The target was an archaeal dCTP deaminase.

Target sequence: MILSDFDIKSMVSQKRLTIEPLTDDSIRENGIDFRLADEVARHKAFDESFVLDPTDENMIKGSYKLDKTLKEIVINPHEQVLLSTYESISMPDDVAGFVELRSTWARHGLSMPPTIIDAGFNGTITLEVVNNAPYKILLRPGQRFAHIILEKLNNKTGKVYNGNYNMQKGIKLPQVLGKN

Starting binder: MTRAQARRIYRYSRRKLLRHFAGTITRRQRRAARRAERAFERALDRQGEMSYEEVQAFILQLWLILVNN

All structures and binding effects described here were computed, and none was observed in an experiment.

The first mutant changed leucine 60 to tyrosine in the binder's third helix, where the leucine had rested against the target's Phe98 and Ile149. Predicted affinity was far lower. Tyr60 kept both partners and reached the target's Ile2, but the binder's Leu64 and Asn68 lost contacts, suggesting that the larger ring displaced the end of the helix.

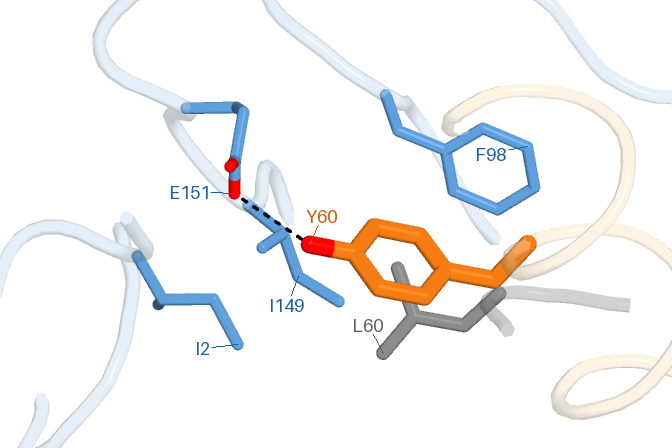
Leucine 60 to tyrosine, with the old side chain in gray, the new in orange, and the target's Ile2, Phe98, Ile149 and Glu151 in blue. These views use one predicted model apiece and draw its polar contacts as dashes; the description keeps to bonds found in a majority of the models.

Three substitutions in that helix came together: tyrosine 52 to arginine, glutamine 56 to isoleucine and isoleucine 59 to leucine. On the target, Tyr52 had touched Ala106, Gln56 had grazed Phe98 and Glu100, and Ile59 had leaned on Phe98. The predicted effect was strongly negative. No reliable binding arrangement emerged, so the cause remained unclear.

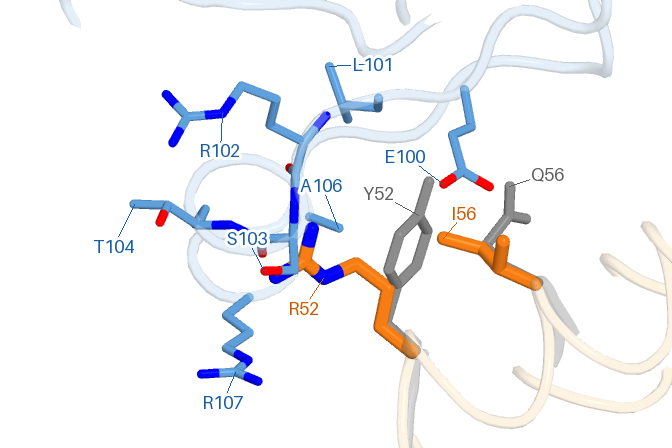
Tyrosine 52 to arginine and glutamine 56 to isoleucine, overlaid on the earlier pose near the target's Glu100, Ala106 and Arg107.

Valine 67 to phenylalanine altered a third-helix residue that only skimmed the target's Ala96, Glu151 and Leu153. This mutant came out far behind in the prediction and could not be placed with confidence. Perhaps the site had no room for a rigid ring.

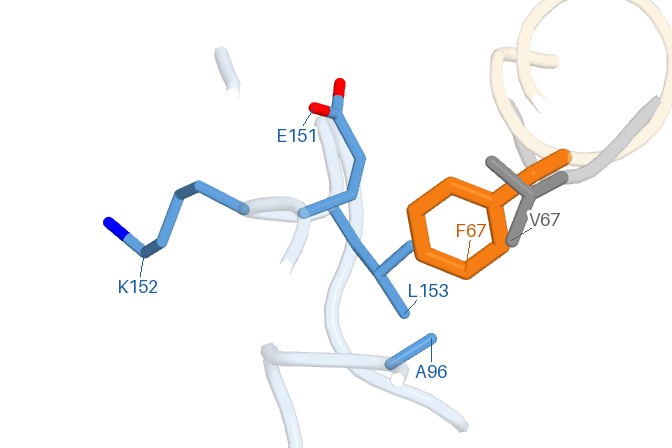
Valine 67 to phenylalanine, overlaid on the earlier pose beside the target's Ala96, Glu151 and Leu153.

One turn back, tryptophan 63 to phenylalanine replaced a ring lying across the target's Ala96, Gly97, Phe98, Ile116 and Glu151. Predicted affinity was higher, and this became the running best. Phe63 still covered Gly97, Phe98 and Ile116. Although it touched less, the smaller ring may have fitted this hydrophobic patch more comfortably.

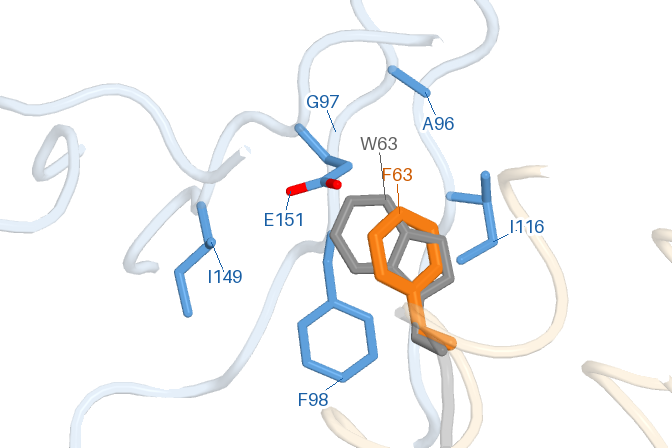
Tryptophan 63 to phenylalanine, with the target's Gly97, Phe98 and Ile116.

The next mutant combined leucine 17 to tyrosine, in the first helix, with glutamate 53 to alanine and phenylalanine 63 to tyrosine. Leu17 had touched the target's Pro114 and Ile116, beside Phe63's patch, while Glu53 had met the target's Ser103 and formed a salt bridge with Arg107. Predicted affinity fell sharply. Both tyrosines made hydrogen bonds to the target backbone, but the salt bridge vanished, as did the bond from the binder's Lys16 to Pro114. Those losses may have outweighed the gains.

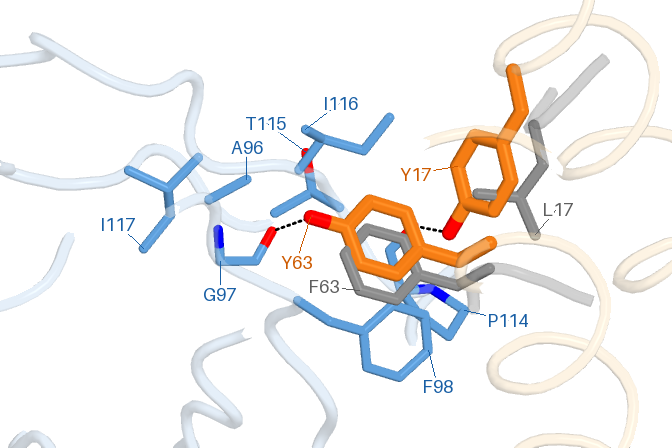
Phenylalanine 63 to tyrosine and leucine 17 to tyrosine, with the target's Gly97, Phe98, Pro114 and Ile116.

Lysine 16 to tryptophan changed the first-helix residue that bonded to the target's Pro114 backbone and paired with its Glu128. The predicted effect was negative. Trp16 lay against the target's Pro113 and Pro114, but that packing apparently could not replace the polar interactions of a charged amine.

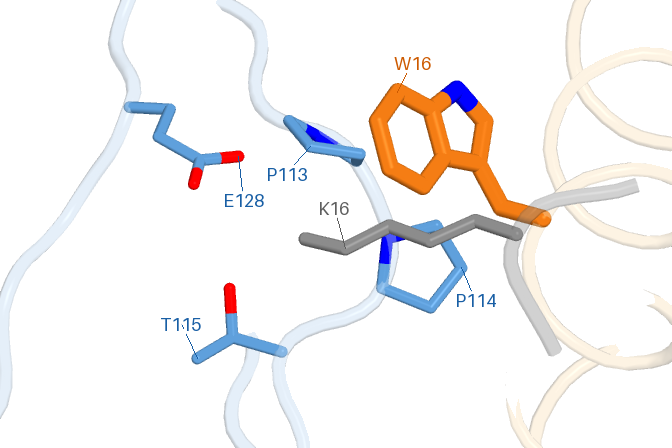
Lysine 16 to tryptophan, beside the target's Pro113, Pro114 and Glu128.

In the binder's tail came asparagine 68 to phenylalanine. The asparagine had hydrogen-bonded to the target's Glu151 and the backbone of Lys152 and Asn154, while touching Leu153. The prediction put this mutant far behind, with no dependable pose. A phenyl side chain cannot make those bonds, which probably mattered.

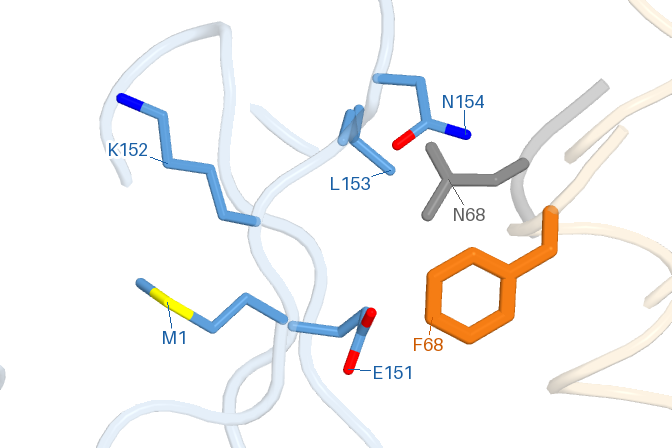
Asparagine 68 to phenylalanine, near the target's Glu151 through Asn154.

Asparagine 68 to histidine replaced the same hydrogen-bonding residue. Predicted affinity was about unchanged, and the running best kept asparagine. His68 gave up the backbone bonds but still bonded to the target's Glu151 and touched Leu153, which seemed to be enough.

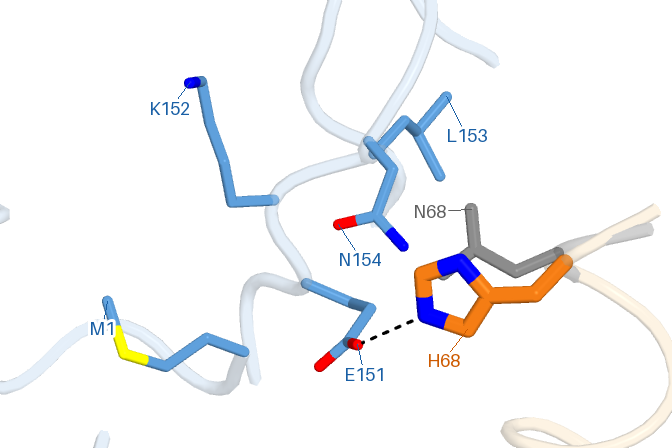
Asparagine 68 to histidine, near the target's Glu151 and Leu153.

Histidine 20 to arginine swapped a first-helix ring that sat on the target's Ile116 and hydrogen-bonded to Asp118. It came out behind in the prediction. Arg20 formed a salt bridge with Asp118 but left Ile116, so histidine's mix of packing and polarity was likely worth more than the charge pair.

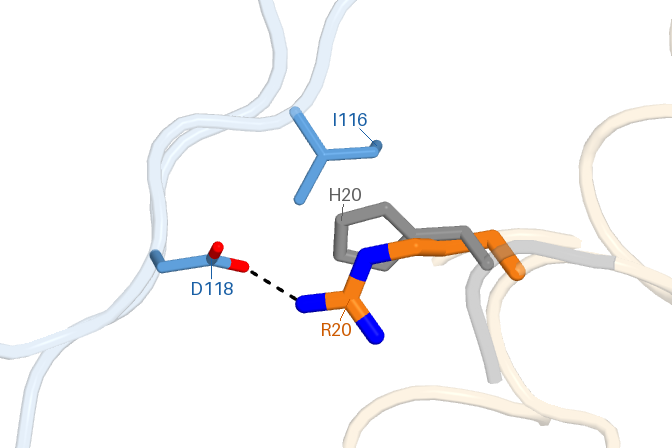
Histidine 20 to arginine, with the target's Ile116 and Asp118.

Lysine 16 to histidine, isoleucine 59 to alanine and valine 67 to leucine followed as a set. On the target, Lys16 had held Pro114 and Glu128, Ile59 had contacted Phe98 and Pro114, and Val67 had brushed Ala96, Glu151 and Leu153. Predicted affinity was lower. Leu67 packed more closely, Ala59 hardly reached Phe98, and His16 merely rested on the target's Pro113. Losing the lysine's polar bonds was a plausible cause.

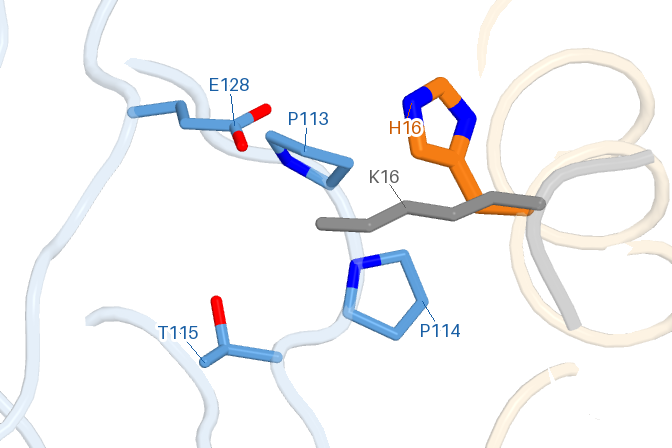
Lysine 16 to histidine, beside the target's Pro113, Pro114 and Glu128.

Another mutant joined tyrosine 12 to tryptophan, glutamine 56 to methionine and asparagine 68 to histidine. Tyr12, in the first helix, had lain on the target's Pro113, Gln56 had scarcely met Phe98 and Glu100, and Asn68 had bonded along the stretch from Glu151 to Asn154. The predicted effect was positive, and all three entered the running best. Trp12 added the target's Val130, Met56 settled on Phe98, and His68 kept the Glu151 bond. Since histidine alone had been neutral, the gain probably came from nonpolar packing at position 12, 56 or both.

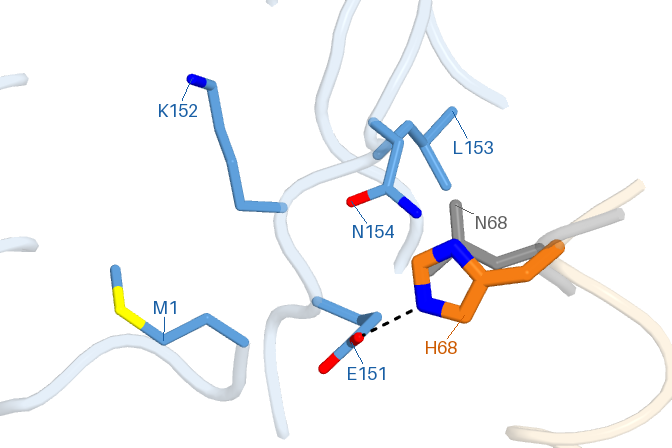
Asparagine 68 to histidine, with the target's Glu151 through Asn154.

Tryptophan 12 to glutamate, histidine 20 to methionine and phenylalanine 63 to methionine came next. Between them, the old rings had contacted the target's Pro113, Val130, Ile116, Asp118 and Phe98. Predicted affinity was much lower, and the complex could not be modelled confidently. Removing three rings from largely nonpolar surfaces may have been too much, though no single substitution could be blamed.

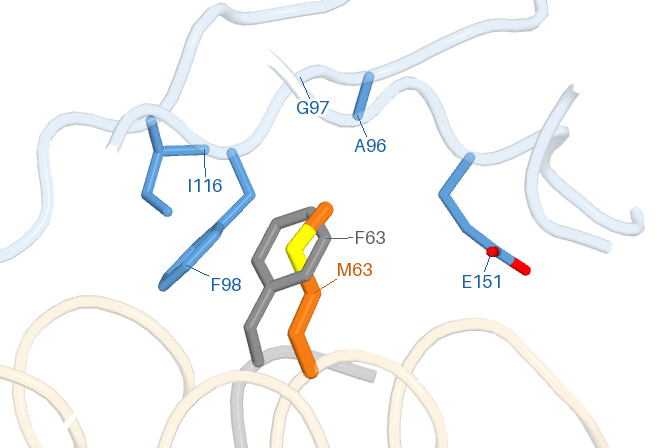
Phenylalanine 63 to methionine, with the target's Phe98 and Ile116.

Glycine 23 to glutamate changed a binder loop residue with no lasting hold on the target. The predicted effect was about neutral, and glycine stayed. Glu23 found no stable partner either, presumably because it lay outside the interface.

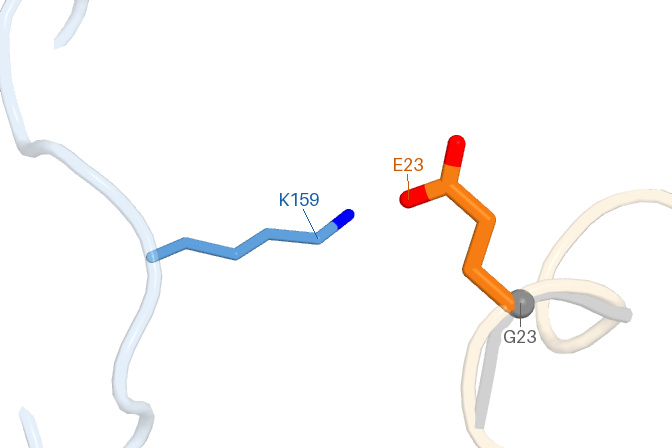
Glycine 23 to glutamate, with the target's Lys159.

A further mutant carried isoleucine 9 to valine, lysine 16 to histidine and histidine 68 to asparagine. On the target, first-helix Ile9 had grazed Met112 and Pro113, Lys16 had bonded to Pro114 and Glu128, and His68 had met Glu151 and Leu153. It fell behind in the prediction. Val9 lost touch, Asn68 kept the Glu151 bond, and His16 packed on the prolines without polar bonds. Once again, the missing lysine was the likeliest explanation.

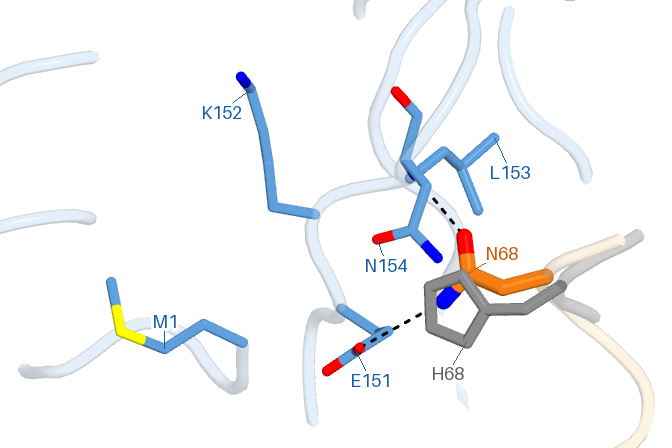
Histidine 68 to asparagine, near the target's Glu151, Leu153 and Asn154.

Tyrosine 52 to asparagine was combined with phenylalanine 63 to asparagine and histidine 68 to alanine. Tyr52 had bonded to the target's Leu101 backbone and touched Ser103 and Ala106, Phe63 had covered Phe98 and Ile116, and His68 had held Glu151. The predicted effect was large and negative. No trustworthy pose remained, perhaps because the shorter side chains removed support at both ends of the third helix.

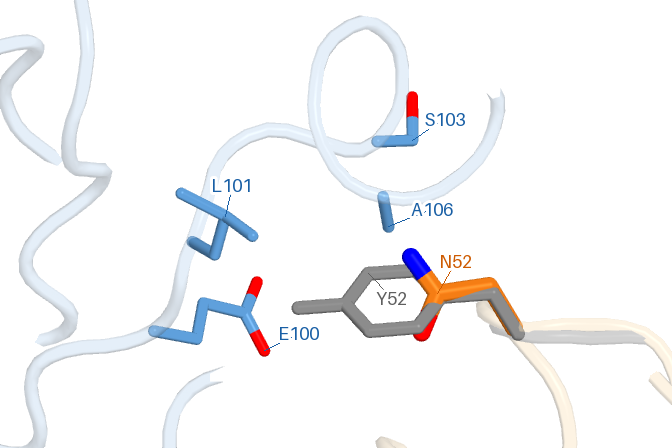
Tyrosine 52 to asparagine, overlaid on the earlier pose near the target's Leu101, Ser103 and Ala106.

Histidine 68 to glutamine revisited the tail's contact with the target's Glu151 and Leu153. The mutant came out roughly level in the prediction, so histidine remained. Gln68 kept both partners and added hydrogen bonds to the target's Lys152 and Asn154, again suggesting that bonds beyond Glu151 added little.

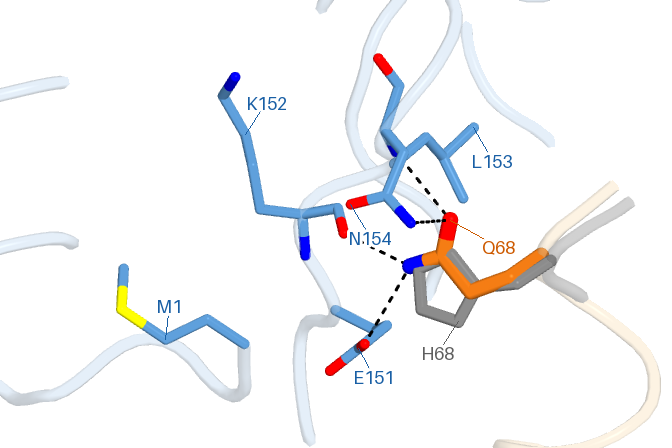
Histidine 68 to glutamine, with the target's Glu151 through Asn154.

Isoleucine 59 to alanine, this time alone, shortened a side chain pressed against the target's Phe98 and Pro114. It came out ahead in the prediction and became the running best. Ala59 still touched Phe98, while the binder's Ile9 gained the target's Ser111 and Pro113, and Trp12 reached the target's Gln80. Some other contacts were lost, but the smaller residue may have let the first helix settle closer. Its earlier companions, or the different background, may have masked this benefit.

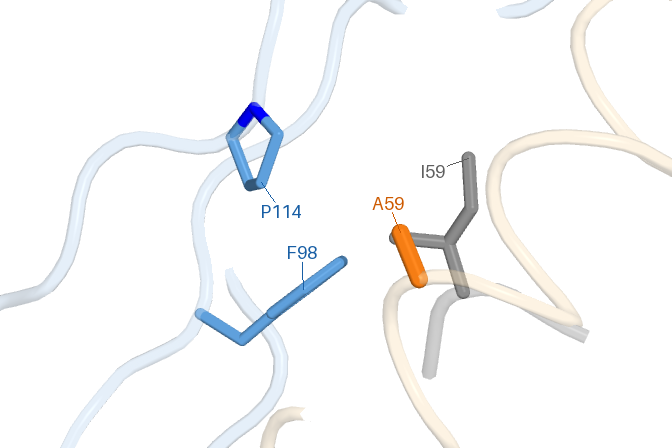
Isoleucine 59 to alanine, beside the target's Phe98 and Pro114.

Tyrosine 52 to isoleucine replaced a residue that by then bonded to the backbone of the target's Leu101 and Met112 and lay against Leu101, Ala106 and Ser111. Predicted affinity was lower. Ile52 retained only Ala106, and the binder's Ile9 lost its packing. The site probably rewarded tyrosine's reach and hydroxyl group.

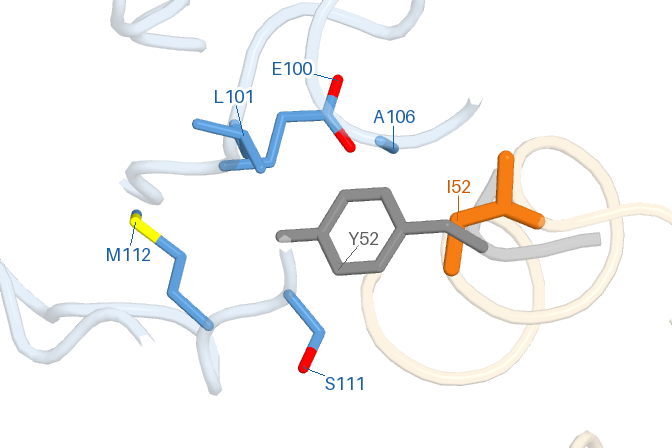
Tyrosine 52 to isoleucine, with the target's Leu101, Ala106, Ser111 and Met112.

The best design overall carried tyrosine 12 to tryptophan, glutamine 56 to methionine, isoleucine 59 to alanine, tryptophan 63 to phenylalanine and asparagine 68 to histidine. Its interface was modelled with confidence, and its predicted affinity was far higher than the starting binder's.

Final binder: MTRAQARRIYRWSRRKLLRHFAGTITRRQRRAARRAERAFERALDRQGEMSYEEVMAFALQLFLILVHN

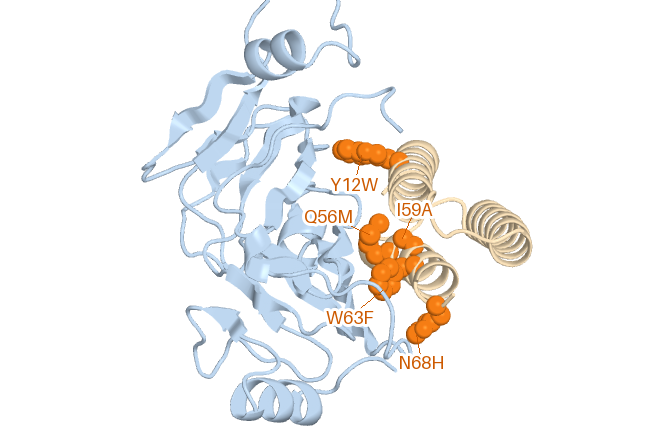
The final complex, with the target in pale blue, the binder in pale orange, and side chains that differ from the start as orange spheres.

Against this target, the predictions favored two binder helices covering the nonpolar surface around Phe98, Pro113, Pro114 and Ile116. Fit seemed to matter more than bulk: on the binder, phenylalanine beat tryptophan at 63, alanine beat isoleucine at 59, and leucine beat tyrosine at 60. Leu17 helped cover this surface, as did Trp12 and Met56, though those two were supported only as part of a combination.

Around that core, the predictions favored polar side chains with specific target partners: lysine at 16 for Glu128 and the Pro114 backbone, histidine at 20 for Ile116 and Asp118, and tyrosine at 52 for the backbone of Leu101 and Met112. The binder's Glu53 paired with the target's Arg107, although it was never tested alone. At binder position 68, asparagine, histidine and glutamine all served, each bonding to the target's Glu151. The substitutions to avoid were those that put large rings at 60 or 67, placed a nonpolar ring at 68, or traded away the combined packing and hydrogen bonding at 16, 20 and 52.